Student: The target is an MmcQ/YjbR family DNA-binding protein: MRTKSLCRVKDPDTVVVMCPLEEKELLIAAAPEIYYETDHYKGWPAVLVRIHAISTAELALRLERAFAMQAPKTVLKAWRKQSV

The starting antibody Fv, numbered sequentially along each chain, is: VH: QVQLVQSGAEVKKPGSSVKVSCKASGGSFSQSIIGWVRQAPGQGLEWVGSVLVLFDRPNYARKFQGRVTITADKSSNIAYMELTSLRFEDTAVYYCARLRRLVIKGRPKIVQTGVDVWGQGTTVTVSS VL: QSALTQPPSASGSPGQSVTISCTGTYNDIGDYIYFSWYQQHAGKVPKLMIFEDSKRPSGVPDRFSGSKSGNTASLTVSGLQAEDEADYYCSSGSLGSSYLVFGGGTKLTVL

Computed backbone of the complex, before any changes:
């Protein structure tokens, strides 16, 4: 359950999305109106996303990255070979 | 050490297109701004455009708008610049570049503060 | 896009100091503009010498210094050596965008 989640709904306005720590820092710094963390999530590889502020296209980028973090390497290799 | 290794020289006819690759190693590609700078023979450096990799957000110099596409593949650490409708004046060395960035406090803004790593350059020659 | 204006050439004798100027228009140098300087020897890739107006990357000798006053940036090369003979470019960020503008370049000759 825990390692298969790409994201989860925290509350009606917020989704928690799996995200490498280094990318999380840049996302928050560059777009704090969209991305944030609370003290509970500091050091954790997830970022909080304000659903009302993020575009569908940008959310897709975040979810694709979360998939790449969680998926087995053989699945990722096959999936990437299918991309045009 | 961060390195940028570019694809080899290209000879193209007017009206065709070219796609130059830039493979990054030894760095944090997903957090990078990858830029492209060209230099025609005997001329100065000219900005073409960039991509902010994490946001998949390109920015193009006005001169190239509509003819250039800059992309990045985070899975392979390769950036690409494609230039279409080639003209004789597009003959140049094309450099990829990793930019230094500074995040401005109080506004969600990234400011480019220079080029810290240059690729070796790719010569593109447009001739009939 | 706006131009950064550099003198086309500069010269000095070994051991002297030379200063190369770079002037931008006000609209292109807003609060977010930071000047950088690049050295390019003939047939070589450019090398970063100065960033954020006055900072030197590791490995750049301290005889290269940068400064800014108003909308003019300056590169000073002191203790001039034969190897300093090269083209020098300034650059700065454009207001409200994520791209760079380059000056036209200055050919530095060591006499």
């Amino acid at each position: 359950m825990r390692t298969k989640s790409l994201c989860r709904v925290k509350d009606p306005d917020t989704v928690v999305v799996m995200c490498p720590l280094e990318e999380k820092e840049l996302l928050i710094a560059a777009a704090p109106e969209i991305y944030y963390e609370t003290d509970h999530y500091k050091g954790w590889p997830a970022v909080l996303v304000r659903i009302h502020a993020i575009s569908t296209a940008e959310l897709a980028l975040r979810l694709e990255r979360a998939f790449a973090m969680q998926a087995p390497k053989t699945v990722l290799k096959a999936w990437r070979k299918q991309s045009v | 050490q961060v390195q940028l290794v570019q694809s080899g020289a290209e000879v193209k006819k007017p009206g065709s297109s070219v796609k130059v690759s830039c493979k990054a190693s030894g760095g944090s590609f997903s957090q990078s701004i990858i830029g492209w700078v060209r230099q025609a023979p005997g001329q100065g450096l000219e900005w073409v455009g960039s991509v902010l990799v994490l946001f998949d957000r390109p920015n193009y110099a006005r001169k190239f708008q509509g003819r250039v596409t800059i992309t990045a593949d985070k899975s392979s650490n390769i950036a690409y610049m494609e230039l279409t409708s080639l003209r004789f004046e597009d003959t140049a060395v094309y450099y990829c570049a990793r930019l230094r960035r500074l995040v401005i406090k109080g506004r969600p803004k990234i400011v480019q503060t220079g080029v810290d790593v240059w690729g070796q350059g790719t010569t593109v020659t447009v001739s009939s | 896009q706006s131009a950064l204006t550099q003198p086309p050439s500069a010269s000095g004798s070994p051991g002297q100091s030379v200063t190369i100027s770079c002037t931008g228009t006000y609209n292109d140098i807003g609060d977010y503009i930071y000047f950088s300087w690049y050295q390019q020897h003939a047939g070589k890739v450019p090398k970063l010498m100065i960033f954020e107006d006055s900072k030197r990357p590791s490995g750049v000798p301290d005889r290269f210094s940068g400064s800014k006053s108003g909308n003019t940036a300056s590169l000073t090369v002191s203790g001039l050596q034969a190897e300093d003979e090269a083209d020098y470019y300034c650059s700065s960020g454009s207001l409200g965008s994520s791209y760079l503008v380059f000056g036209g370049g200055t050919k530095l000759t060591v006499l």

Where is the site?

Tutor: It covers target residues 22 to 37, a helix and loop where L26, L27, A29 and A30 lie among glutamates, plus a second helical stretch bearing E58, R62 and R65. Every structure and binding outcome here is computed, not measured.

Student: Any binding penalty from VH L54->F/R101->F/V103->A?

Tutor: Yes, a predicted penalty, so the start remains the parent sequence. Neither version has a reliable pose, so contacts cannot explain it.

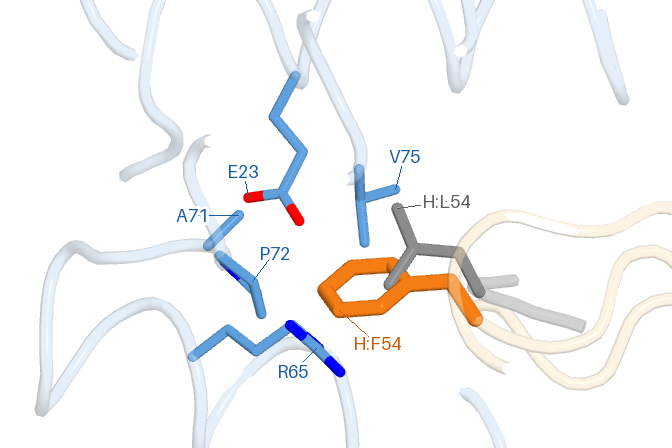
VH L54->F, with the old binder overlaid on the new pose near target E23 and R65 (old side chain gray, new orange, target blue). Only one of the repeated predictions is pictured each time, with dashes for its possible hydrogen bonds; the text goes by what most predictions agree on, which may be fewer bonds.

Student: Is it a worse binder after VH S30->Y/F55->L/R100->H?

Tutor: No, it is predicted to bind better and becomes the parent sequence. A credible pose emerges: VH Y30 in CDR-H1 rests against target R65, and VH L55 in CDR-H2 against target L27. VH H100 makes no lasting contact, though the credit cannot be divided.

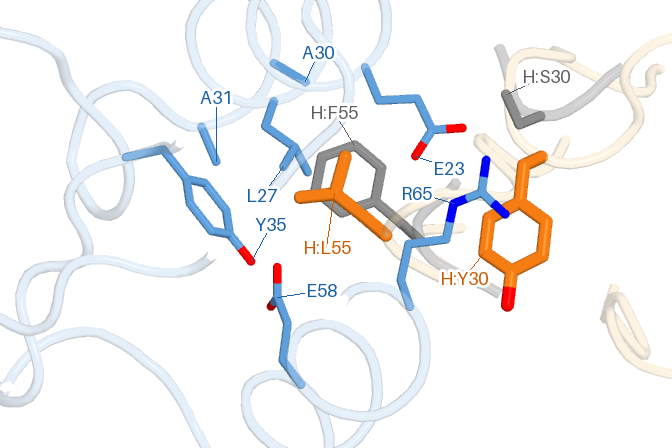
VH F55->L and S30->Y, with target E23, L27, A30 and R65.

Student: Should VH R101->Y/V103->I go into affinity maturation?

Tutor: Yes, predicted binding improves, and both CDR-H3 substitutions are kept. VH Y101 gives up arginine's salt bridge with target E22 but still touches L26. The larger VH I103 reaches beyond target E25 to L26 and A29, and VH K105 now pairs with target E25. Better hydrophobic coverage plausibly helps.

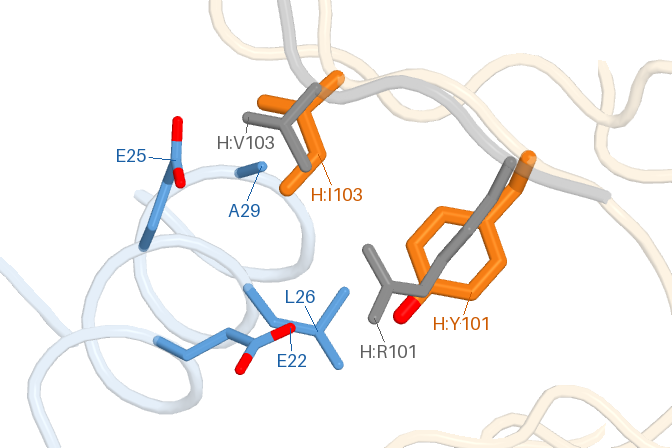
VH V103->I and R101->Y, with target E22, E25, L26 and A29.

Student: Would you expect VH L54->W/R57->S/Y101->I to help engagement?

Tutor: No, it should greatly hinder it, and the pose becomes uncertain. In the parent sequence, VH L54 nestles among target E23, L26, L27 and R62, where tryptophan may not fit. Serine also cannot reproduce VH R57's salt bridge with target E33, and VH Y101's ring leaves target L26.

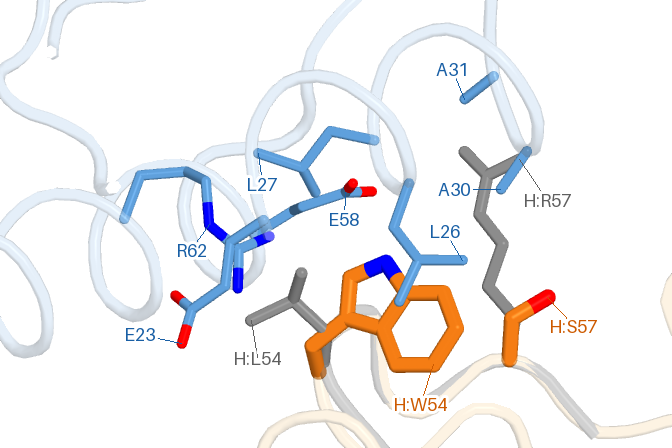
VH L54->W and R57->S, overlaid on the earlier pose, with target E23, L26, L27 and R62.

Student: How does VH L54->Y/R57->M/P108->F bind compared with the parent sequence?

Tutor: Far more weakly in the model, with no dependable pose. Again a ring replaces VH L54 and VH 57 loses its charge, while VH P108, which lay against target I28 and A29, is replaced too. Any could be responsible.

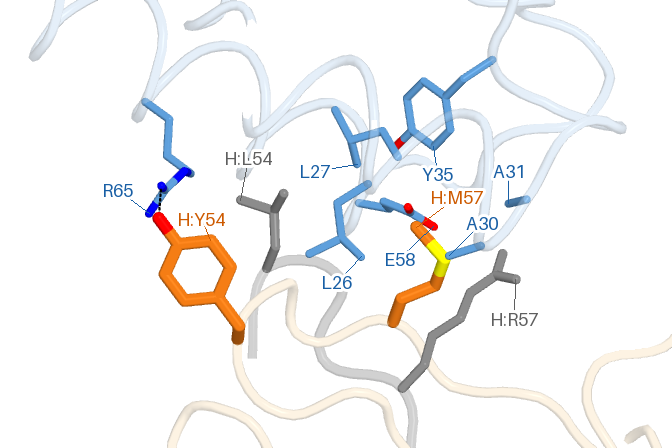
VH L54->Y and R57->M, with target L26, L27, A30 and Y35.

Student: Is binding lost with VH L54->Q/L55->W/I110->Y?

Tutor: Yes, predicted binding falls sharply and no pose holds. Glutamine brings polarity beside the target's leucines. VH L55 and I110 both touched target A30, where large rings may crowd the helix.

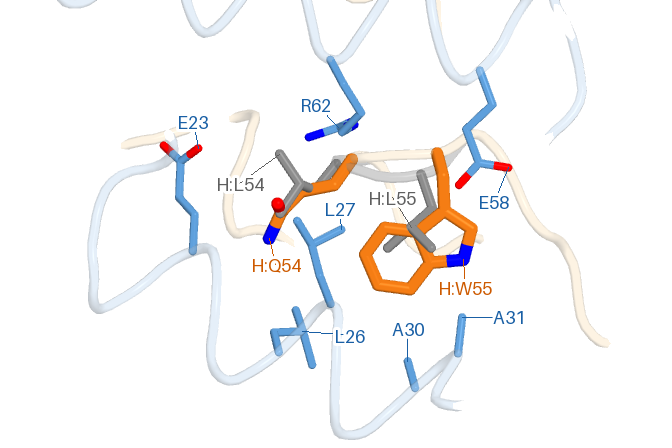
VH L55->W and L54->Q, with target L26, L27, A30 and R62.

Student: Any penalty from VH Q31->L/L54->I/I110->V?

Tutor: None; it is a predicted bonus, giving a new parent sequence. VH L31 touches target E22 and E23, as glutamine did. VH I54 stops packing against target R62 but keeps its backbone hydrogen bond there and its other contacts. VH V110 releases target L26 while holding A29 and A30. Nearby, VH Y30 adds contact with target E23 and a hydrogen bond to R62, so compact aliphatic side chains may let the loops settle better.

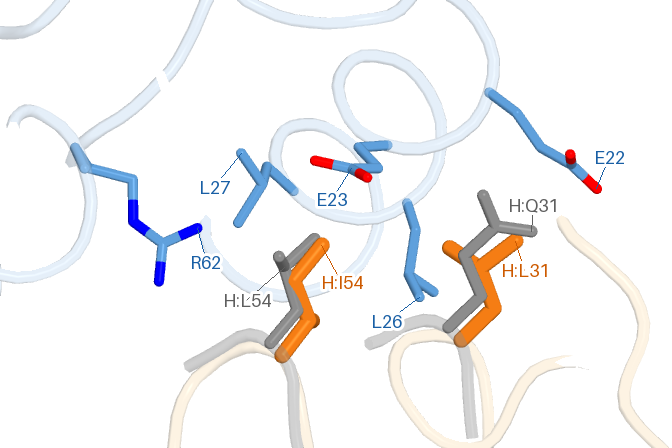
VH L54->I and Q31->L, with target E22, E23, L26, L27 and R62.

Student: Is it a worse binder after VH S28->N/S32->Y/P108->K?

Tutor: No, modelled binding is better, and this variant carries forward. VH N28 hydrogen-bonds to target E23, where serine had no steady contact; VH 32 has none before or after. VH K108 keeps only proline's contact with target P32, but VH K109 gains a backbone hydrogen bond with target A29, perhaps because the loop is freer. VH Y30 loses its bond to target R62.

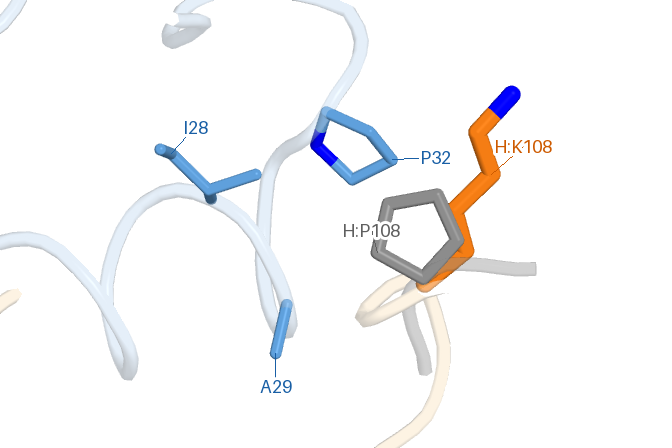
VH P108->K, with target I28, A29 and P32.

Student: Should VH Y30->S/R107->L with VL I33->V go into maturation?

Tutor: No, it seems to undermine predicted binding. VH S30 only grazes target E23 and R65, which tyrosine covered. VH L107 loses arginine's salt bridge with target E37 and backbone bond with A29. VL 33 has no steady contact either way, so the VH substitutions are likelier causes.

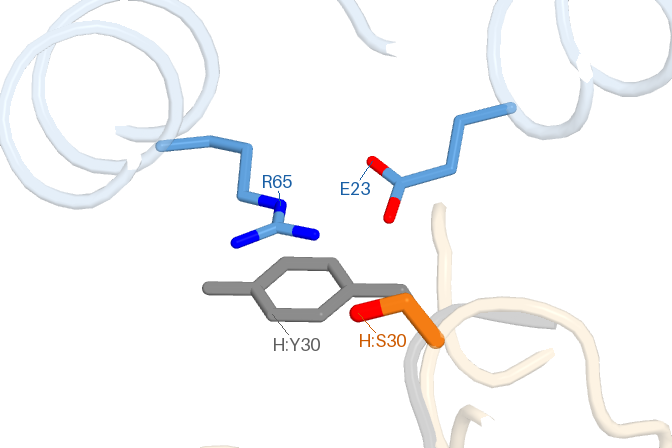
VH Y30->S, with target E23 and R65.

Student: Would you expect VH G106->S with VL Y32->I to help?

Tutor: No, predicted engagement seems unaffected, so the parent sequence stays. Neither position steadily touches the target. VH K109's backbone bond disappears, suggesting it is dispensable.

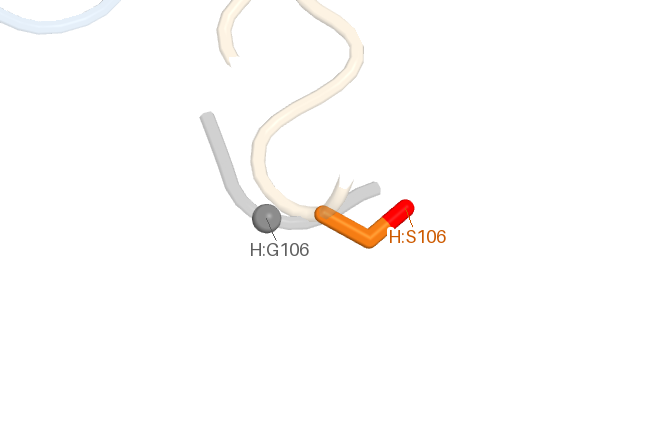
VH G106->S, with no target residue close enough to draw.

Student: How does VH D116->E with VL I33->V compare?

Tutor: It is predicted to bind about as the parent sequence does, and is not adopted. Both positions remain outside the interface, which supports suspecting VH when VL I33->V appeared earlier.

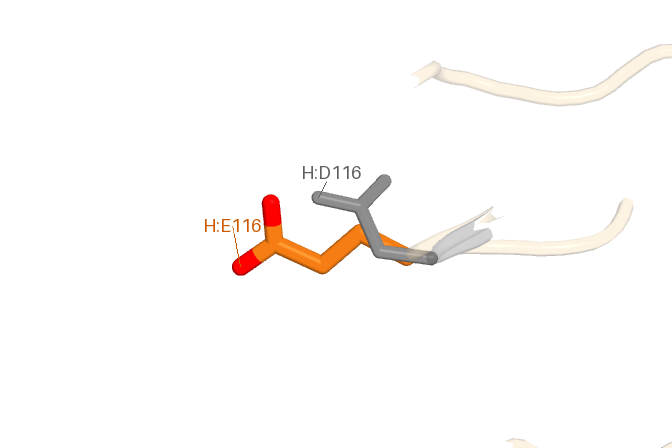
VH D116->E, with no target residue nearby.

Student: Is binding lost with VH Y30->V/R57->K/V110->I?

Tutor: Yes, computed binding declines. VH I110 regains target L26, but VH V30 loses target R65. VH K57, though still positive, loses arginine's salt bridge with target E33 and hydrogen bond to the A30 backbone. Arginine's reach and branched tip may matter beyond its charge.

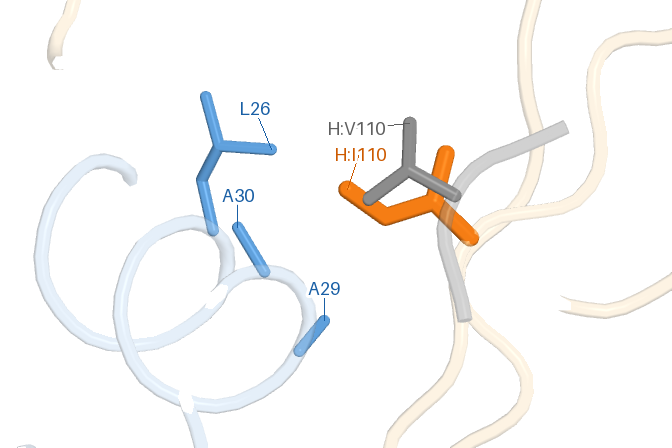
VH V110->I, with target L26, A29 and A30.

Student: Any penalty from VH I54->L/L55->I/R57->N?

Tutor: Yes, a predicted penalty. VH L54 matches isoleucine's contacts, so suspicion falls on the others. VH I55 touches target E58 instead of the L27, A30, A31 and Y35 patch that leucine occupied, and VH N57 loses arginine's contacts.

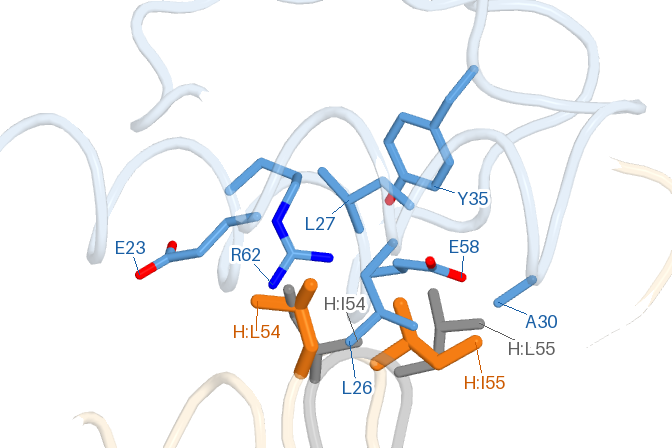
VH I54->L and L55->I, with target L27, A30, Y35 and E58.

Student: Is it a worse binder after VH N28->E/L31->V/L55->F?

Tutor: Yes, much worse by prediction. VH E28 gains a salt bridge with target R65 but replaces the hydrogen bond to E23 with a likely repulsion. VH V31 trades target E22 for L26. VH F55 keeps leucine's contacts and adds target E58, yet VH R57 loses its partners, possibly displaced by the ring.

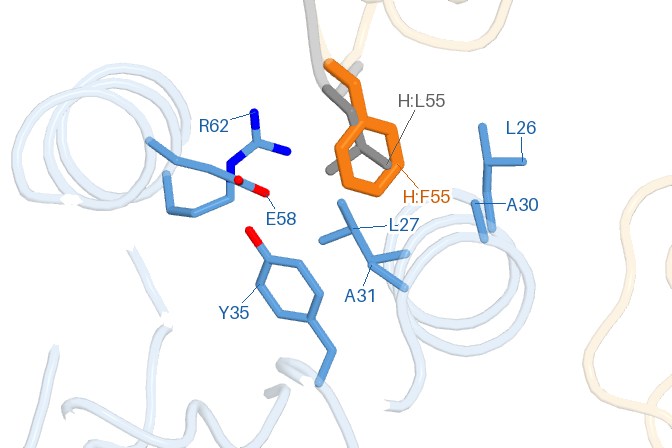
VH L55->F, with target L27, A30, A31, Y35 and E58.

Student: Should VH L31->F/D56->N/Y101->A go into maturation?

Tutor: No, it severely undermines predicted binding. VH F31 adds target L26, but VH A101 and L52 both lose it, and VH N28 no longer bonds to target E23. VH D56 only brushed target L61, a contact asparagine drops. Removing the tyrosine may leave a gap that phenylalanine cannot fill.

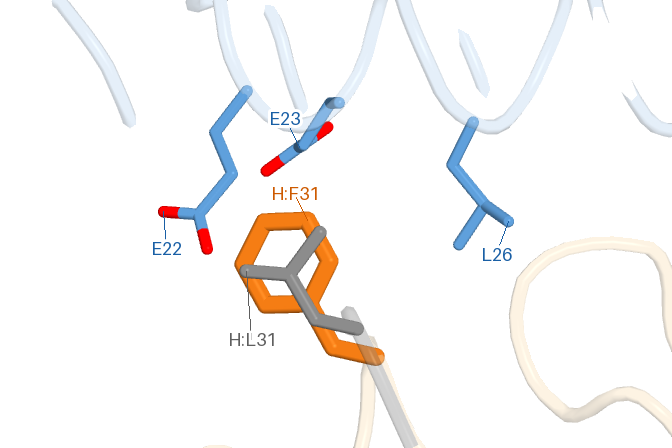
VH L31->F, with target E22, E23 and L26.

Student: Which design comes out best?

Tutor: The parent sequence formed by VH S28->N/S32->Y/P108->K, which has a confident modelled interface and is predicted to bind far better than the start: VH: QVQLVQSGAEVKKPGSSVKVSCKASGGNFYLYIIGWVRQAPGQGLEWVGSVLVILDRPNYARKFQGRVTITADKSSNIAYMELTSLRFEDTAVYYCARLHYLIIKGRKKVVQTGVDVWGQGTTVTVSS VL: QSALTQPPSASGSPGQSVTISCTGTYNDIGDYIYFSWYQQHAGKVPKLMIFEDSKRPSGVPDRFSGSKSGNTASLTVSGLQAEDEADYYCSSGSLGSSYLVFGGGTKLTVL

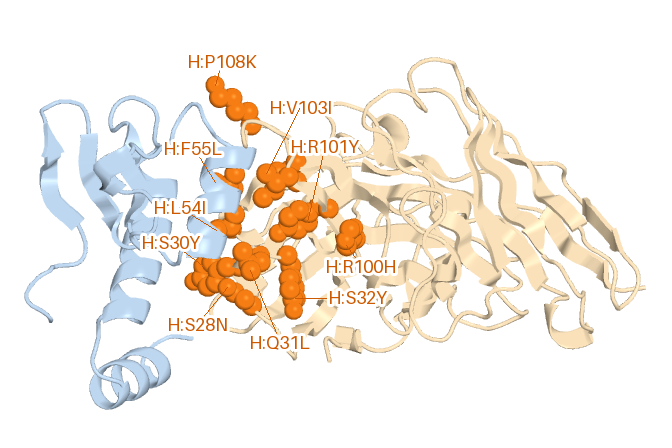
The final complex, target pale blue and binder pale orange, with side chains that differ from the start as orange spheres.

Student: What does this target want from a binder?

Tutor: The predictions favor hydrophobic coverage of target L26, L27, A29 and A30, all supplied by VH: isoleucine or leucine at 54, leucine at 52 and 55, tyrosine at 101, isoleucine at 103 and valine at 110. Around that core, they favor VH N28 and L31 against target E23, VH Y30 against target R65, and VH R57 and R107 pairing with target E33 and E37.

They disfavor aromatic or polar side chains at VH 54, large rings at VH 55, an acid at VH 28, shrinking VH Y30 or Y101, and replacing either arginine. Because substitutions always come in groups, each individual preference remains an inference.